Side-chain preferences of a nanobody on a helical copper-binding protein

The binder covers a helical surface of a four-helix bundle copper-binding protein from Algoriphagus. This surface is rich in acidic side chains, with basic and aliphatic residues set among them. Every structure and effect on binding described here is a computed estimate, and none has been measured.

Target sequence: MNTVNKITSSLIESCELCIDACVRCIDSCKGKPGMADCIKYCERCVDSCKDCIAANESSSLDRAVAMQHCVDACYNCAKECEKHEHDACIKCAEACRACIAECEMMLA

Starting nanobody sequence: EVQLVESGGGVVQPGGSLRLSCVASRIINNLSIMAWYRQTPGNQRDWLATISRRGRPDYADSVKGRFTVSRDNAKNTVYLQMNSLRPEDTALYYCRDFLYNYWGQGTLVTVSS

Here is the predicted structure of the unmutated complex.
Amino acid sequence: MNTVNKITSSLIESCELCIDACVRCIDSCKGKPGMADCIKYCERCVDSCKDCIAANESSSLDRAVAMQHCVDACYNCAKECEKHEHDACIKCAEACRACIAECEMMLA
Amino acid sequence: EVQLVESGGGVVQPGGSLRLSCVASRIINNLSIMAWYRQTPGNQRDWLATISRRGRPDYADSVKGRFTVSRDNAKNTVYLQMNSLRPEDTALYYCRDFLYNYWGQGTLVTVSS
């Protein structure tokens, strides 16, 4: 297995783990007052991670754009989630920042 | 059309075991992150376990050590092995695709003393 395949597989898994944390965070926040922004940013982050996975699976010419959008969405999501002490928000922010690190490593 | 189908539910005694299966239709080309949930009457669906494409699992504290999630990507199938079952595990069990946000119809597990 070559190094490029290992790096792409790691990025895809980081996006998957980020989606996991964000979906569970959305579910935890629904119906709670003051959590509308958290839900909004988690939803955008999920969408960006999905696009990032798809672009990297296909070796799309758009993969760099998708990864940059994912970095931006994960950053905004992490910043919002870090305002809250909910366990789901803490885990979501951690997953988002790990996903940022993977995307930035590949973009560099 | 339903794109995820759970099976393997049934009636077991406390302390027993069951293995649930979740088969995805072929129109989902690459299963990605998948999860198991359960629902008791009058309550929201509770997350139990998640598994990444590469097989990395995560578990809710309530089932950790008793339940094991696994997958067979060649068969587009995810499994939930449930051991040391308790009456409080009685529920309708669902699988969920996080990438496309699909749910199965559920399979009923009853643990009766």

Residues are numbered sequentially along each chain, not by an antibody scheme. Initially, the binder's CDR1 lies against target E16 and D20, while CDR2 spans target S9 to R24 and also reaches E57. CDR3 meets target D20, V23, D27 and K50, and the binder's framework residues Y37 and W47 contact target D27 and R24, respectively.

(1) Here I33→L/F98→L is examined, and predicted binding is enhanced by it. In CDR1, L33 keeps the packing against target E16 and D20 and adds I19, although a backbone hydrogen bond to E16 disappears. In CDR3, F98 rests on target D20 and V23, whereas the smaller L98 only grazes D20 and K50. Binder Y37 also shifts its hydrogen bond from target D27 to R24. The loops may seat better, but neither mutation can be credited alone. This mutant becomes the baseline.

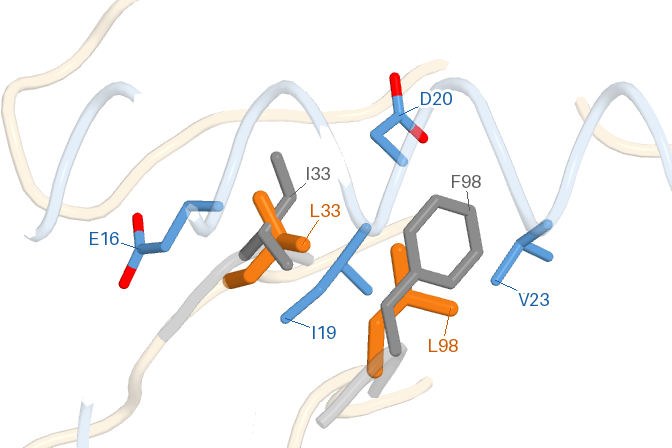
I33→L/F98→L beside target E16, I19, D20 and V23, with old side chains in gray, new ones in orange and target residues in blue. Each close-up shows one of several predicted models, with close polar atoms joined by dashes; the text follows the consensus of the predictions, so the two can differ.

(2) The likely effect of D58→N is that binding gets stronger. In CDR2, D58 places a negative charge close to target D20. Asparagine is similar in size but neutral, and its amide donates a hydrogen bond to that carboxylate. Exchanging repulsion for attraction plausibly explains the gain, and the mutation joins the baseline.

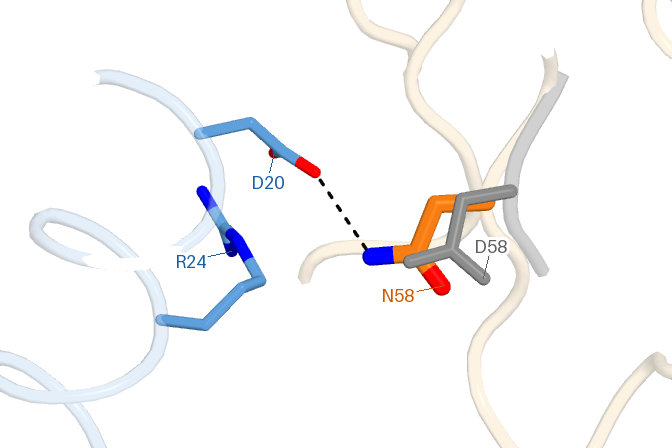
D58→N with target D20 and R24.

(3) For T50→Q/S52→M/R56→L, the computed verdict is strongly unfavorable. In the baseline, these CDR2 residues hydrogen-bond to target D20, hydrogen-bond to E13 and lie against L17, respectively. The mutant cannot be placed reliably on the target, so its contacts are unknown. Longer side chains may not fit where the two small hydroxyl residues sit. The baseline stands.

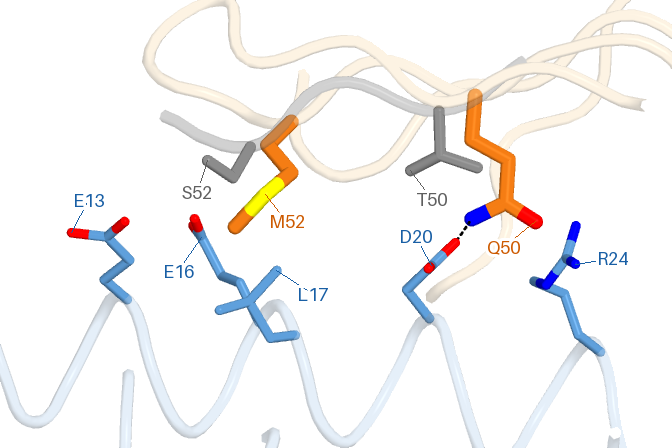
T50→Q/S52→M among target E13, E16, L17, D20 and R24.

(4) With L99→I in place, predicted binding is about the same as for the baseline. L99 in CDR3 rests on target I53, while the β-branched isoleucine only brushes E16, I19, K50 and I53. New hydrogen bonds, from binder Y100 to target E57 and from the binder's R54 backbone to target E13, may offset the looser packing. The mutation is not kept.

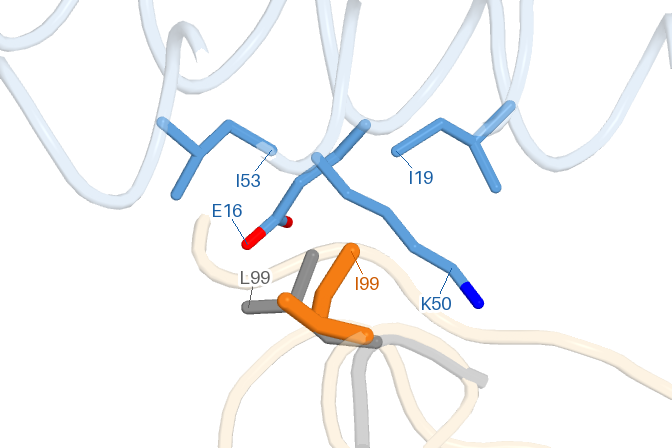
L99→I near target E16, I19, K50 and I53.

(5) As long as N58→Y is included, the binder is expected to fall far short of the baseline. The amide that bonds to target D20 is removed, and no dependable bound arrangement emerges. The aromatic ring is probably too bulky for this polar site, and N58 stays.

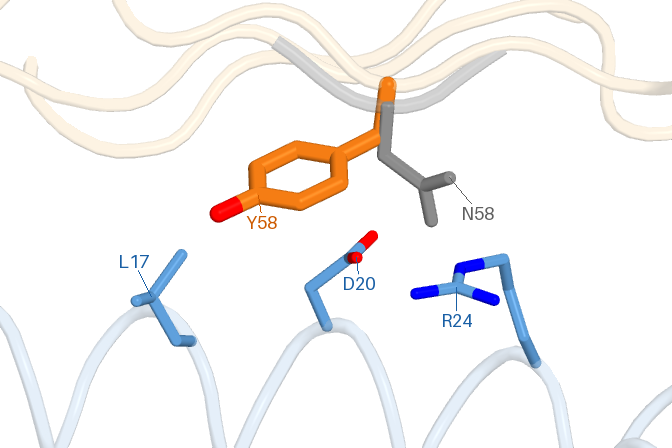
N58→Y alongside target L17, D20 and R24.

(6) After L33→Q, the binder likely binds much more loosely. Glutamine still lies against target E16 and hydrogen-bonds to its backbone, but gives up leucine's packing on I19 and D20. Position 33 thus appears to need nonpolar contact more than another hydrogen bond, despite its acidic surroundings. Leucine is retained.

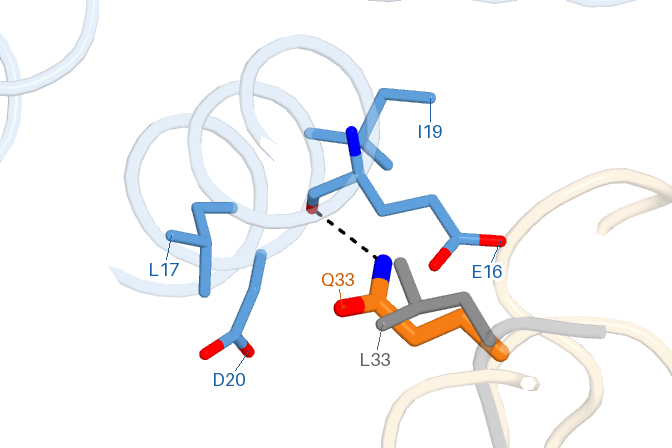
L33→Q with target E16, L17, I19 and D20.

(7) Here S52→T/L99→I is examined, and modelled binding is essentially unaffected. Threonine preserves the hydrogen bond to target E13 and adds packing against E13, E16 and L17. I99 again makes only light contact, and binder R53 loses its packing on target E16. Since L99→I alone is neutral, position 52 seems to accept either small hydroxyl residue. Neither mutation is adopted.

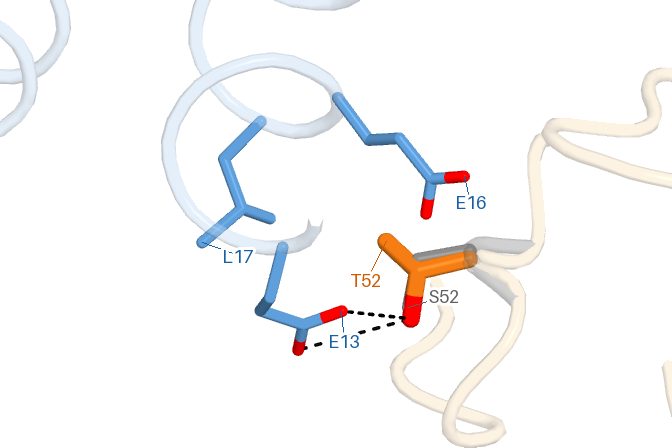
S52→T beside target E13, E16 and L17.

(8) The likely effect of S32→A/L33→W is that binding gets much weaker. In the baseline CDR1, S32 only skims target E16, while L33 fits against E16, I19 and D20. The mutant yields no trustworthy complex. Crowding by the large indole is a reasonable suspicion, although the two mutations are not separated. Both are discarded.

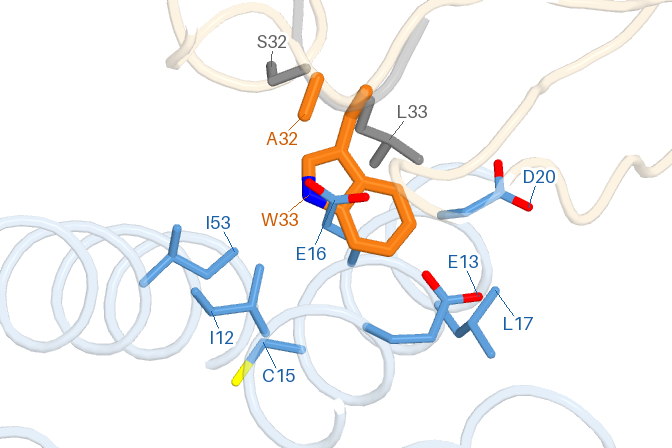
S32→A/L33→W laid onto the earlier design's pose, near target E13, E16, L17 and D20.

(9) For R53→K/L99→Y/N101→H, the predicted verdict is strongly unfavorable. R53 in CDR2 forms salt bridges to target E16 and E57 and rests on I12, whereas lysine scarcely reaches the two acids. In CDR3, Y99 trades packing on target I53 for packing and hydrogen bonds with K50, and H101 gains faint contact with V46 and K50. Losing the broad guanidinium group may outweigh these additions and new salt bridges elsewhere, but its share is not isolated. The baseline is unchanged.

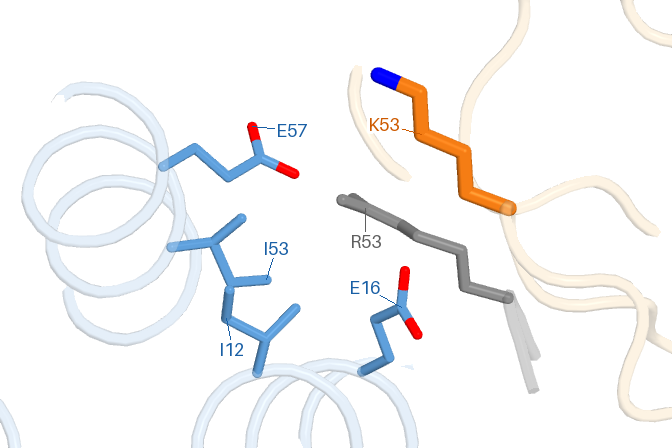
R53→K with target I12, E16, I53 and E57.

(10) With L99→I/N101→D in place, computed binding roughly matches the baseline. N101 has no stable partner, while D101 forms a salt bridge with target K50. Meanwhile I99 loosens the contact with target I53, and binder Y37 loses its hydrogen bond to target R24. A peripheral ion pair may bring little net benefit when water already solvates both charges. The mutant is set aside.

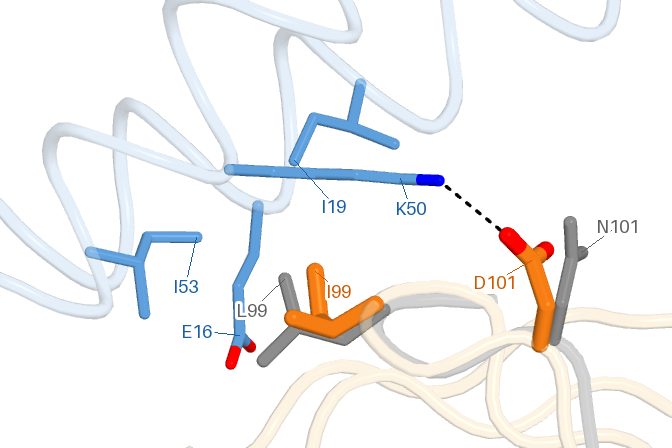
L99→I/N101→D near target E16, I19, K50 and I53.

(11) As long as L99→R is included, the binder is predicted to track the baseline closely. Arginine maintains the packing on target I53 and adds a salt bridge to E57 and a backbone hydrogen bond to K50, while binder R53 stops packing against target E16. The contacts do not clearly explain the absence of a gain. L99 remains.

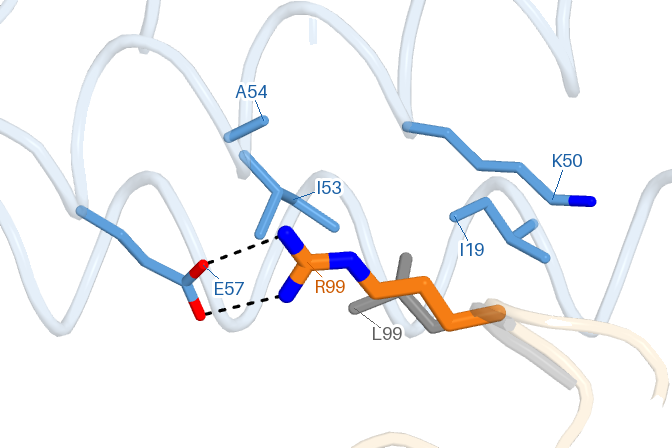
L99→R among target I19, K50, I53, A54 and E57.

(12) After T50→K/N58→R, the binder likely binds far more loosely. Both original CDR2 residues hydrogen-bond to target D20, and the mutant has no reliable placement. Positive charges might seem suited to an aspartate, but these long side chains probably cannot reproduce the close fit of the short, neutral pair, which is retained.

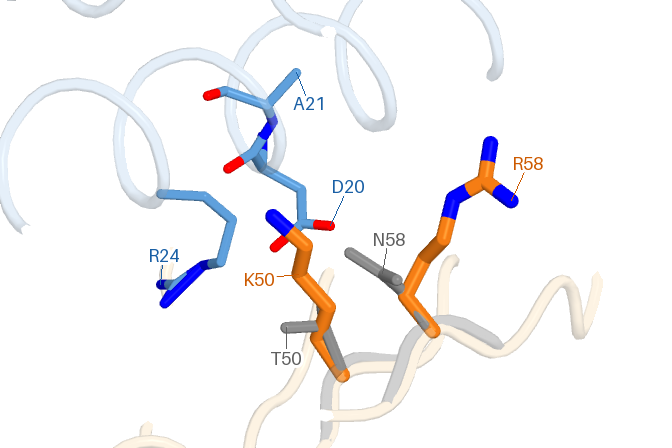
T50→K/N58→R laid onto the earlier design's pose, with target D20, A21 and R24.

(13) Here L99→E is examined, and predicted binding is diminished by it. Glutamate leaves target I53 to lie against I19 and K50, bringing its charge near E16. Binder Y37 and S52 also lose their hydrogen bonds to target R24 and E13. Because isoleucine and arginine are tolerated here, charge repulsion is a plausible cause. The mutation is dropped.

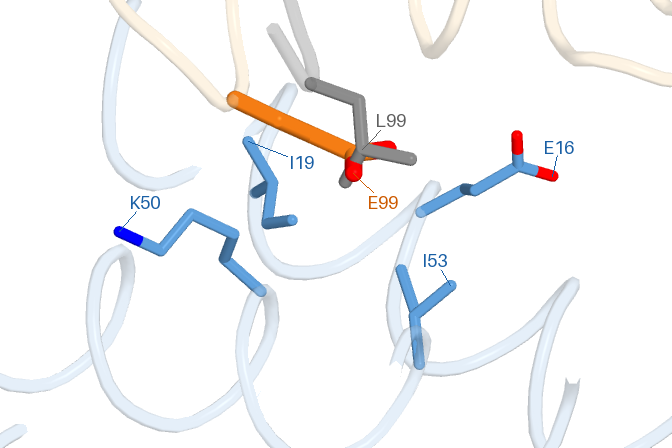
L99→E beside target E16, I19, K50 and I53.

(14) The likely effect of R54→G/Y100→W is that binding gets weaker. R54 in CDR2 hydrogen-bonds to target S9 and lies along E13, while glycine offers only a backbone hydrogen bond to E13. In CDR3, Y100 grazes target E57, and tryptophan finds no lasting partner. The lost arginine contacts and a more flexible loop may be responsible, though W100 could contribute. The baseline holds.

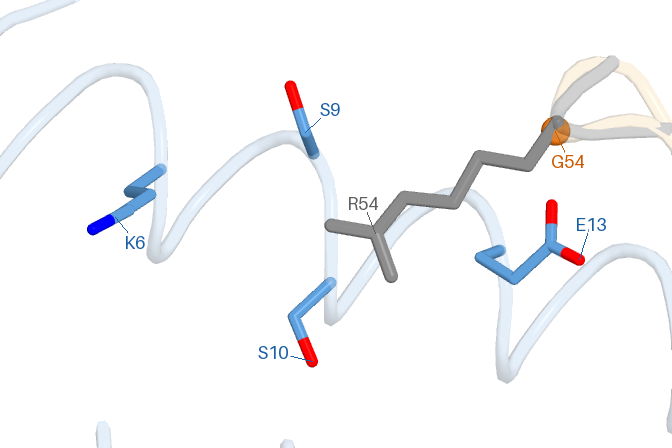
R54→G with target K6, S9, S10 and E13.

(15) For I28→N/S32→K/Y100→K, the computed verdict is favorable. In CDR1, K32 replaces a glancing contact with target E16 by a salt bridge to E57. Binder position 28 has no steady contact before or after, and K100 gives up tyrosine's faint touch on target E57. Elsewhere, binder L99 leaves target I53, and binder R96 approaches the like charge of target R24. The new salt bridge is the most visible explanation, but the gain belongs to the three mutations together, and all enter the baseline.

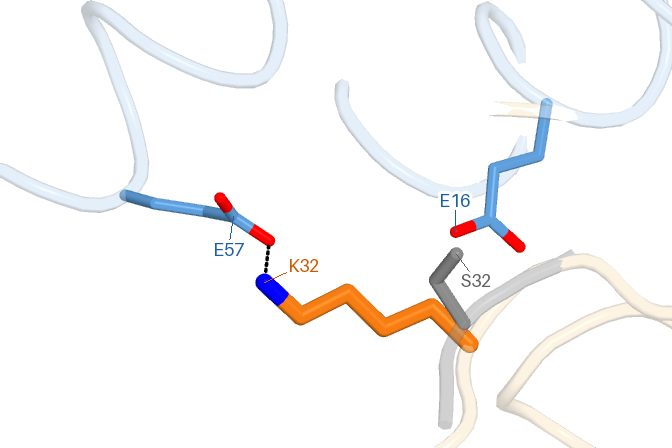
S32→K near target E16 and E57.

(16) With L33→H/R56→W/L99→D in place, predicted binding is far weaker than for the baseline. The original residues supply packing on target E16 and I19, packing on L17, and a backbone hydrogen bond to K50, respectively. No convincing complex is obtained for the mutant. A polar residue at 33 and an acid at 99 echo earlier losses, although tryptophan may also interfere. None is carried forward.

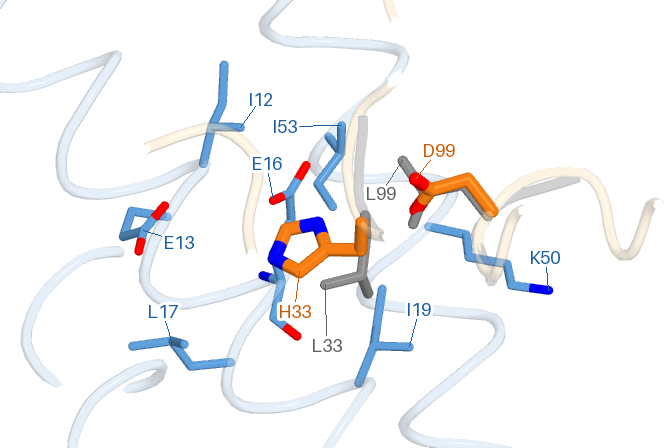
L33→H/L99→D laid onto the earlier design's pose, among target E16, L17, I19, K50 and I53.

The best design overall carries I28→N/S32→K/I33→L/D58→N/F98→L/Y100→K. It is predicted to bind far better than the starting nanobody, and its interface is modelled with confidence.

Final sequence: EVQLVESGGGVVQPGGSLRLSCVASRINNNLKLMAWYRQTPGNQRDWLATISRRGRPNYADSVKGRFTVSRDNAKNTVYLQMNSLRPEDTALYYCRDLLKNYWGQGTLVTVSS

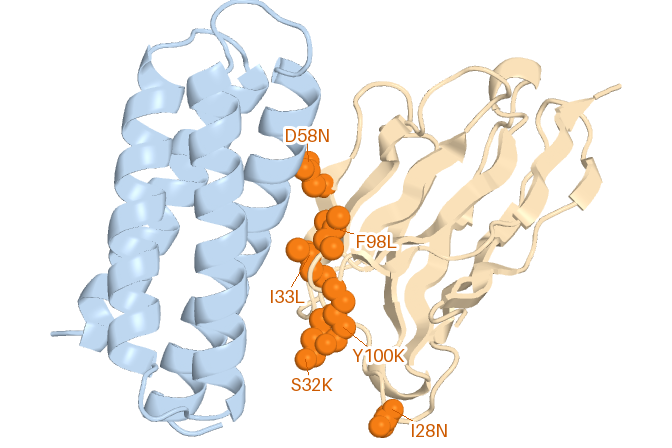
The whole final complex, with the target in pale blue, the binder in pale orange and side chains that differ from the start as orange spheres.

The predictions favor a binder that meets the target's acids with side chains of suitable length as well as suitable charge. Near target D20 and E13, they favor short, neutral hydrogen-bond donors: threonine at binder position 50, asparagine at 58, and serine or threonine at 52. Leucine at 33 supplies nonpolar packing on target E16 and I19. Long basic residues appear to suit the surrounding positions, where binder R53 bridges target E16 and E57, binder K32 also reaches E57, and binder R54 and R56 cover target S9, E13 and L17. Framework residues Y37 and W47 hold target R24.

Binder position 99 is more permissive, accepting leucine, isoleucine or arginine, and an extra salt bridge from 99 or 101 brings no evident gain. The predictions disfavor acids at 58 or 99, glutamine at 33 and tyrosine at 58. With less certainty, since the evidence comes from combined mutations, they also argue against bulky side chains at 33, 50 or 52 and against replacing the arginines at 53 and 54.